Edits to an antibody Fv against a carboxymuconolactone decarboxylase family protein

Target, from Pseudomonadota: MDYAKISKDTIGHLYAGYRSLHDPPLAAELKALIKLSVSQINGCDYCCNLHRNEALKLEVSKDKIESLPEFTISSLFSDAEKEALKWAESLTNLDGNKKVQRTELSKHFSEREIVDITICISLMHTFNRLAISMRDE

Starting Fv: VH: QVQLQQPGAELVKPGASVRLSCKASGYDFTSEFIYWVRQRPGQGLQSIGGIFRERQITNFNERFKTKATLTVDKSSSIAYLQLNSLTSEDSAVYYCTRLVKLFRSYILFYWGQGTLVTVSA VL: DIQMTQTTSSLSASLGDRVTISCRASQDIGKYLNWYQQKPDGTVKLLIYYTKNFKSGVSSRFSGSGSGTDYSLTIKNLEQEDIATYFCQQDKDGPPTFGGGTKLEIK

Predicted structure:
Amino acid sequence: MDYAKISKDTIGHLYAGYRSLHDPPLAAELKALIKLSVSQINGCDYCCNLHRNEALKLEVSKDKIESLPEFTISSLFSDAEKEALKWAESLTNLDGNKKVQRTELSKHFSEREIVDITICISLMHTFNRLAISMRDE
Amino acid sequence: QVQLQQPGAELVKPGASVRLSCKASGYDFTSEFIYWVRQRPGQGLQSIGGIFRERQITNFNERFKTKATLTVDKSSSIAYLQLNSLTSEDSAVYYCTRLVKLFRSYILFYWGQGTLVTVSA
Amino acid sequence: DIQMTQTTSSLSASLGDRVTISCRASQDIGKYLNWYQQKPDGTVKLLIYYTKNFKSGVSSRFSGSGSGTDYSLTIKNLEQEDIATYFCQQDKDGPPTFGGGTKLEIK
């Protein structure tokens, strides 16, 4: 099902949501890693390929991309990246201690950035669901 | 670095019980899922069951439902497998593993070194 | 329970060879198939999850493929450190179940 053509205006507004995350910008590498991590947890093969290639274009090393499922123990990720990725996991799995995690996030990110990270995660869930349920192989 | 520390060996007598430990380090244990697998001599790997730290959910293989009990000590980050009424058929290596959720599934991602249990008369 | 079958229990090959280890499920497992390496000392580690995804640190000489009921693990440019027993395992449904293992030996 070609959902991008069938619901063109609504899909367009969702993409405009992503575009708004460029101003002020979160780091493009961080956004790519968040989208890839959420896609890996949700099992969207199409989205995983897309955001792996996005990360490679941003010159994220192959080693860092391959280490993403194990980011908590990897030295390839900064403390800021680890907190953002832990946030993505917790929101995706509906677990974790949100108050503690928001305190840790605020050590690295502004309130605007924390909201934008959360929006990035939420939009990725939306597109994961569309791709998993409606894309033809 | 995720490490799951297990004692190397346990020697026990038939009819006794044993409690095998699995100590986790290098991460926050409070959100971990621990799963146990055994291997009898010369045989393949066999699932026993798992425990989810925050909700203590167990998913036992039917064969082990009365043989094995899973518990967790949150304060020390130790998971336990208790085996009851041991026979020579229980002689095996017992592995603990940590699950990671990927692709809507729980994967046995990190493995301890195993504890060799020997049941000897 | 889903039964996993590795028909080849033992395989001999030479250094530098390409080997393929097969695994069959008793029903469609939808690519929910993982591969593990057990070294002679008993150490077990995950190699590949969800048919083809690498755990970090796994050599690119390994690759996984398959769908439905039929899956395989390929090792190219065989090295001494690849001496091990390789297990497939499904996590599609019920308790995880493993194949009987394929022992790889270097001649």

Residues are numbered sequentially along each chain, with HC marking the heavy chain and LC the light chain. All structures and effects on binding reported here are computed, not measured.

The starting Fv meets the target mainly through CDR-H3 and CDR-L2. HC F103 and R104 form main-chain hydrogen bonds with target Q40 and I41, at the end of a helix, while HC L102 lies against target Q40 and P69. Nearby, HC F109 and Y110 and LC K55 and S56 surround the loop residue E70 of the target. HC V2 and Y110 rest on target I73.

Mutant 1. HC K101N, F103E and F109T together make the modelled interaction much weaker. No reliable placement of the Fv remains. In the starting design, HC K101 grazes target I41 and N93, F103 covers target G43 and C48, and F109 lies against target E70. Losing both rings and adding a negative charge near target D45 may be costly, but the edits cannot be separated.

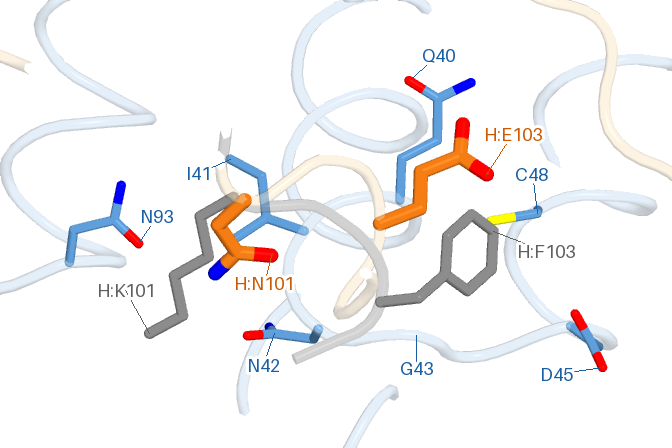
HC K101N and F103E on the earlier pose near target Q40, I41, G43 and C48, with old side chains gray, new ones orange and target residues blue. Each close-up shows one of several predicted models, with close polar atoms joined by dashes; only those that persist from model to model count as bonds in the text.

Mutant 2. With LC Y50K, the modelled interaction weakens sharply. This CDR-L2 tyrosine only brushes target D45, and the mutant has no dependable pose. Lysine could in principle pair with aspartate, but a flexible charged chain appears to be a poor substitute for tyrosine here.

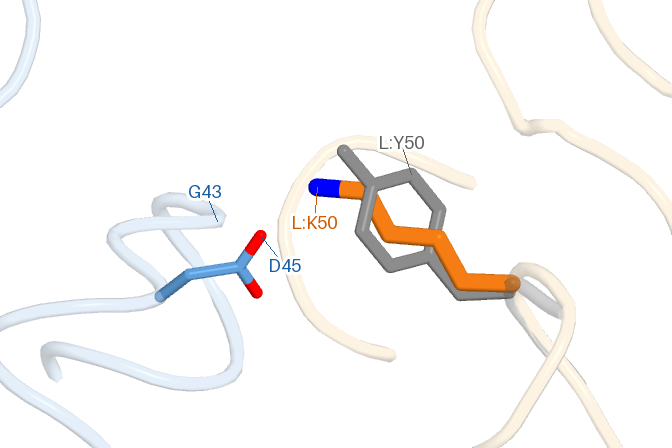
LC Y50K on the earlier pose, beside target G43 and D45.

Mutant 3. HC L102M with R104K gives a much weaker modelled interaction. The original leucine sits against target Q40 and P69 and the arginine against target N42, whereas the mutant's position is uncertain. Although the edits preserve hydrophobicity and charge, respectively, side-chain shape may matter in this part of CDR-H3. Either edit could be responsible.

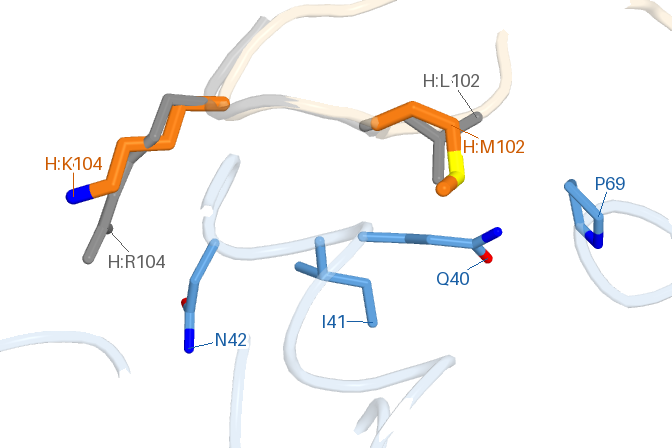
HC L102M and R104K with target Q40, I41, N42 and P69.

Mutant 4. HC R104N leaves the modelled interaction about the same. Asparagine gives up the packing on target N42 but keeps the main-chain hydrogen bond to target I41, suggesting that this position contributes chiefly through its backbone. The edit is not kept.

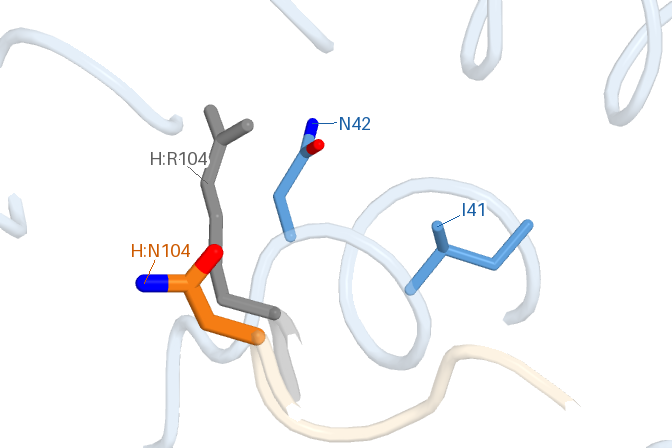
HC R104N beside target I41 and N42.

Mutant 5. Combining HC F33Y, HC R53L and LC F54L greatly weakens the modelled interaction. None of the original residues, in CDR-H1, CDR-H2 and CDR-L2, touches the target consistently, yet the mutant cannot be placed with confidence. The contacts do not explain this, though an indirect effect on loop shape is possible.

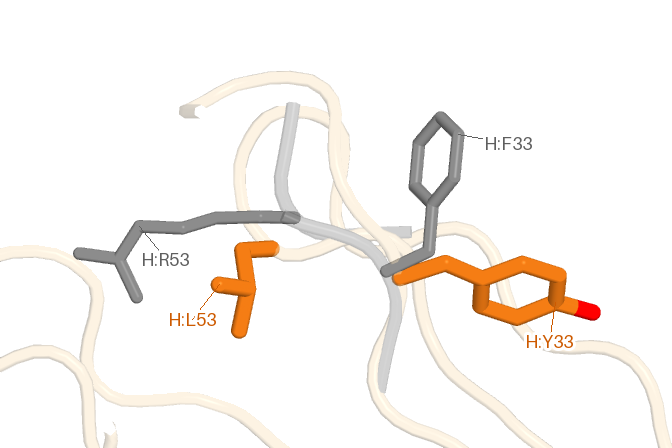
HC F33Y and R53L on the earlier pose, with no target residue close enough to be drawn.

Mutant 6. After HC L102N, the modelled interaction is far weaker. Leucine offers a branched, nonpolar surface to target Q40 and P69, and with the smaller, polar asparagine the pose becomes uncertain. Read alongside mutant 3, this suggests a need for both the greasiness and the shape of leucine, although methionine is not tested alone.

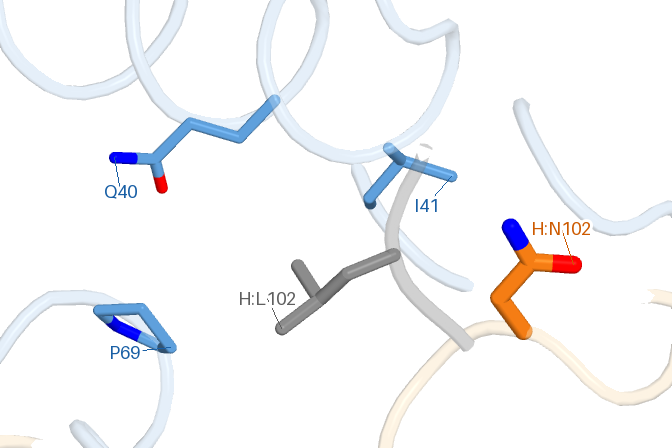
HC L102N on the earlier pose, near target Q40, I41 and P69.

Mutant 7. LC S56T makes little difference to the modelled interaction. Threonine retains the hydroxyl and, like serine, hydrogen-bonds to target E70 through both backbone and side chain. Its extra methyl group brings no apparent benefit, and serine stays.

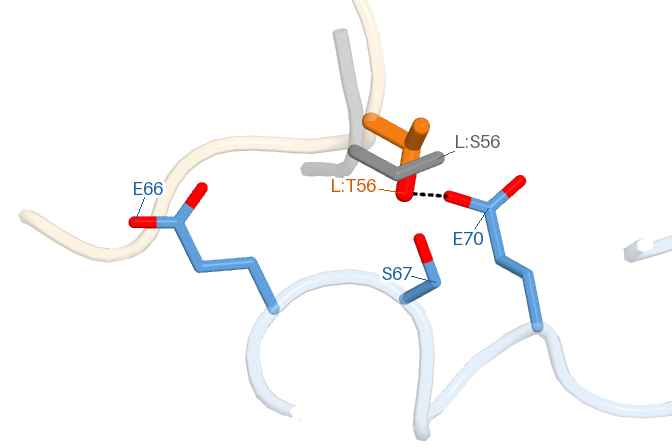
LC S56T with target E66, S67 and E70.

Mutant 8. A much weaker modelled interaction follows LC Y49H. This framework tyrosine, just before CDR-L2, makes only glancing contact with target P69, and the histidine version has no well-defined pose. So light a contact hardly accounts for the loss; the larger ring may also support the neighbouring loops.

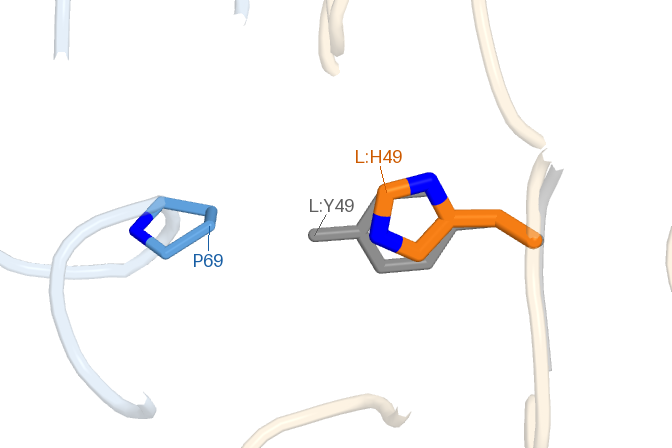
LC Y49H on the earlier pose, beside target P69.

Mutant 9. HC F103Y with LC Y49T and Y50V weakens the modelled interaction severely. The Fv no longer settles reliably on the target. The ring facing target G43 and C48 gains a hydroxyl, while the LC rings near target P69 and D45 give way to short, branched side chains. Mutants 2 and 8 cast suspicion on the LC edits, but this combination cannot isolate them.

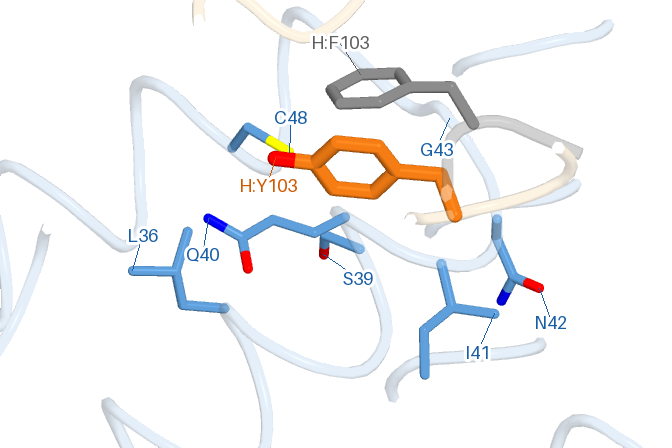
HC F103Y on the earlier pose, near target Q40, G43 and C48.

Mutant 10. With HC F103Y alone, the modelled interaction gets stronger. Tyrosine loses the packing on target C48 but keeps that on G43, forms main-chain hydrogen bonds with target I41 as well as Q40, and adds a hydrogen bond to target D45. A hydroxyl-tipped ring plausibly suits a surface bordered by a carboxylate. This becomes the best design so far and points to the LC edits as the problem in mutant 9.

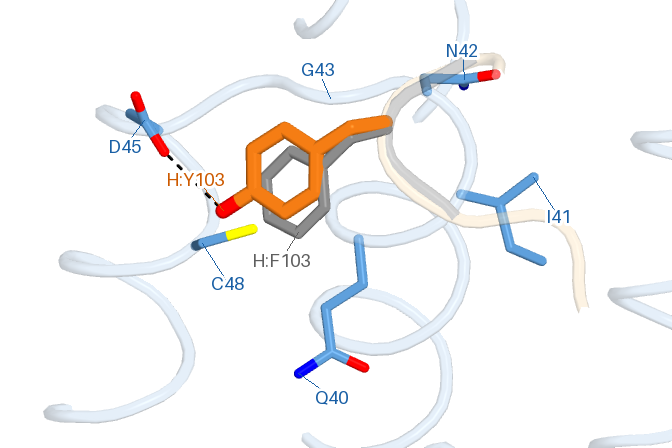
HC F103Y with target Q40, I41, G43, D45 and C48.

Mutant 11. Adding HC Y27W, K101Y and R104N makes the modelled interaction far weaker. Beforehand, HC Y27 skims target T72 and K82, K101 lies against target I41, and R104 contacts target I41 and N42; afterwards, the pose is unreliable. R104N is neutral in mutant 4, so the bulkier aromatic replacements are the likelier cause, though the background now differs.

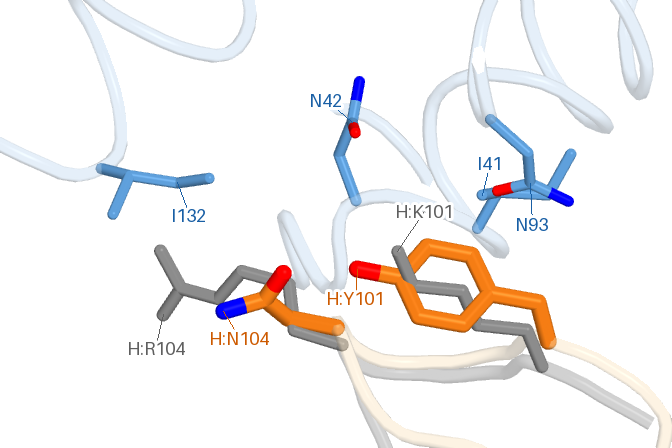
HC K101Y and R104N with target I41, N42, N93 and I132.

Mutant 12. HC V100I strengthens the modelled interaction. Valine at this CDR-H3 position just reaches target P69, whereas isoleucine lightly touches both P69 and E70. The extra carbon may fill a small gap while preserving the branched shape. The edit is carried forward.

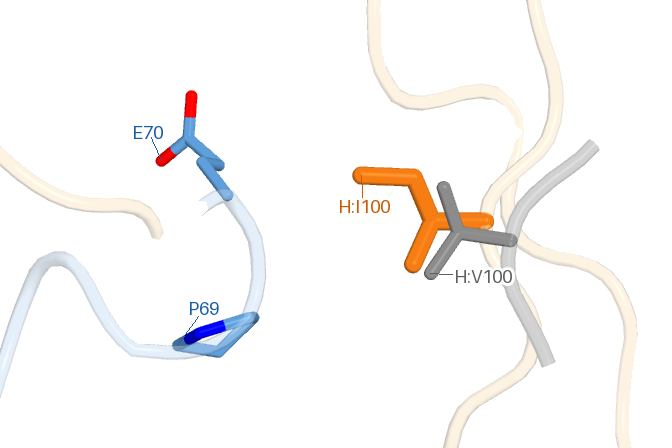
HC V100I beside target P69 and E70.

Mutant 13. The modelled interaction gets stronger with HC L99T and LC K55R. In the best design so far, LC K55 has only marginal contact with target E70, whereas arginine forms a salt bridge, plausibly helped by its broad guanidinium group. HC I100 now packs against that glutamate, and LC S56 loses its hydrogen bond to it. HC position 99 has no lasting target contact before or after. The salt bridge is an attractive explanation, but neither edit is tested alone. Both are kept.

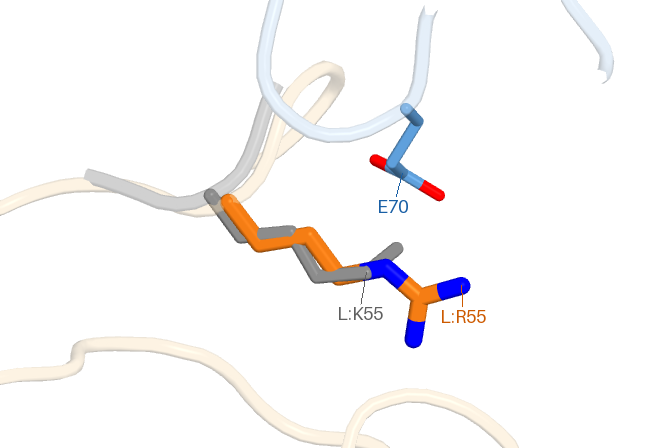
LC K55R beside target E70.

Mutant 14. LC S56N leaves the modelled interaction essentially unchanged. Serine at this stage only skirts target E66, S67 and E70, while asparagine packs against E66 and S67 and hydrogen-bonds to S67. These added contacts bring no net gain, so serine is retained. As in mutant 7, the position seems tolerant of small polar residues.

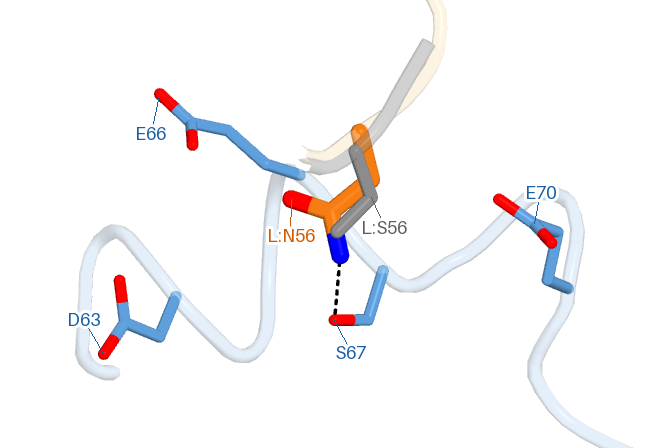
LC S56N with target D63, E66, S67 and E70.

Mutant 15. HC D28T and F29S with LC F54L yield a stronger modelled interaction. The edited residues make only faint contacts: HC position 28 shifts from target K86 to T72, HC position 29 shifts from target T72 to E89, and LC L54 newly grazes target E66. Elsewhere, HC Y27 packs on target K86. Target D45 loses its hydrogen bond with HC Y103 but gains one with LC Y50, along with a salt bridge to LC K31. The benefit may therefore come from a resettling of the interface, with no single edit identifiable as the cause. All three are carried forward.

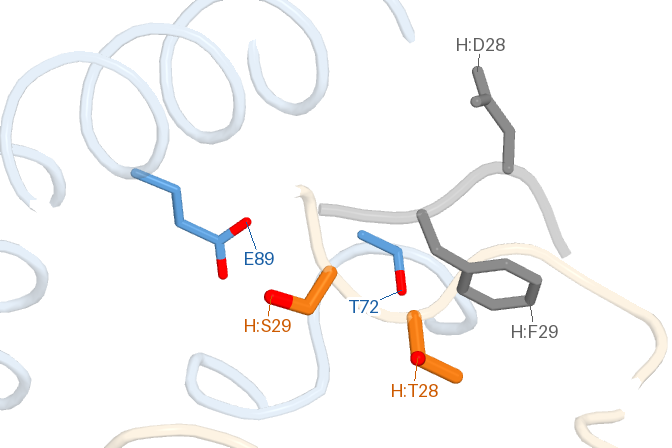
HC D28T and F29S near target T72 and E89, with the old binder laid onto the new pose.

Mutant 16. On removal of a hydroxyl by LC Y50F, the modelled interaction gets much weaker. Tyrosine hydrogen-bonds to target D45 and packs against it, whereas phenylalanine has no persistent target contact. HC Y103 takes up D45 again, but HC V2 loses its packing on target I73 and LC S56 its packing on target S67. Together with mutant 2, this suggests that neither a ring nor a hydrogen-bond donor suffices alone. Tyrosine stays.

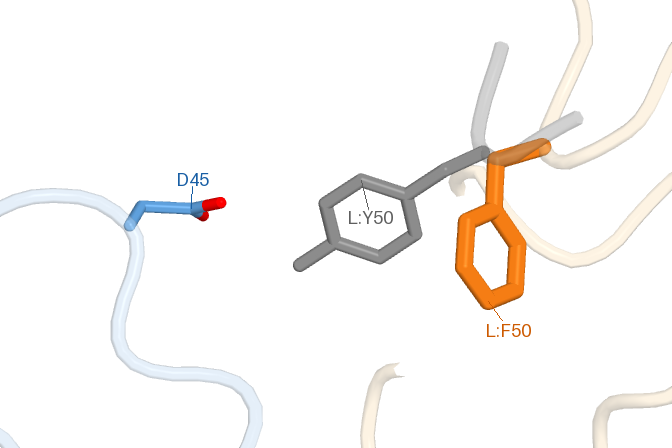
LC Y50F beside target D45.

The best design overall is mutant 15, carrying HC D28T, F29S, L99T, V100I and F103Y and LC F54L and K55R. Its modelled interaction is much stronger than that of the starting Fv, and its interface is predicted with confidence.

Final Fv: VH: QVQLQQPGAELVKPGASVRLSCKASGYTSTSEFIYWVRQRPGQGLQSIGGIFRERQITNFNERFKTKATLTVDKSSSIAYLQLNSLTSEDSAVYYCTRTIKLYRSYILFYWGQGTLVTVSA VL: DIQMTQTTSSLSASLGDRVTISCRASQDIGKYLNWYQQKPDGTVKLLIYYTKNLRSGVSSRFSGSGSGTDYSLTIKNLEQEDIATYFCQQDKDGPPTFGGGTKLEIK

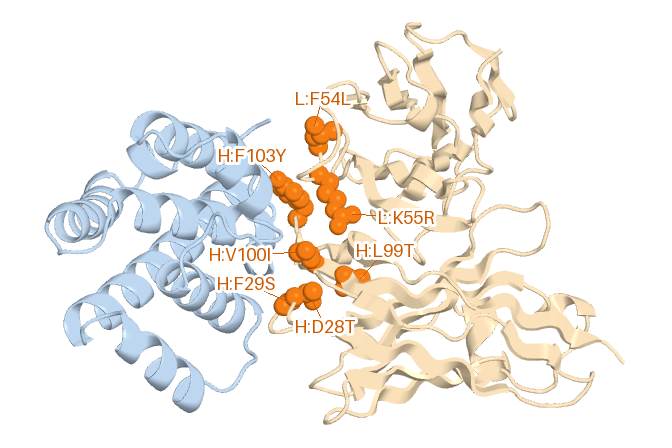
The final complex, with the target pale blue, the binder pale orange and side chains that differ from the start as orange spheres.

The predictions favor a binder whose CDR-H3 backbone pairs with target Q40 and I41 and whose side chains engage the acidic target residues D45 and E70. In CDR-H3, they favor isoleucine at HC 100, leucine at HC 102 against target Q40 and P69, and tyrosine at HC 103 over target G43. Target D45 is served by the ring and hydroxyl of LC Y50 and the positive charge of LC K31. Target E70 takes a salt bridge from LC R55, a hydrogen bond from HC Y110 and packing from HC I100 and F109. CDR-H1 extends the final interface, with HC Y27 on target T72 and K86 and the hydroxyl-bearing HC T30 and S31, neither of them varied, hydrogen-bonding to target D95.

HC 104 tolerates asparagine, and LC 56 tolerates threonine or asparagine, without predicted gain. The predictions argue against a polar residue at HC 102 and against replacing LC Y49 or Y50, even with similar residues. Acidic substitution at HC 103 and bulkier residues at HC 27 and 101 also warrant caution, although that evidence comes only from combined edits.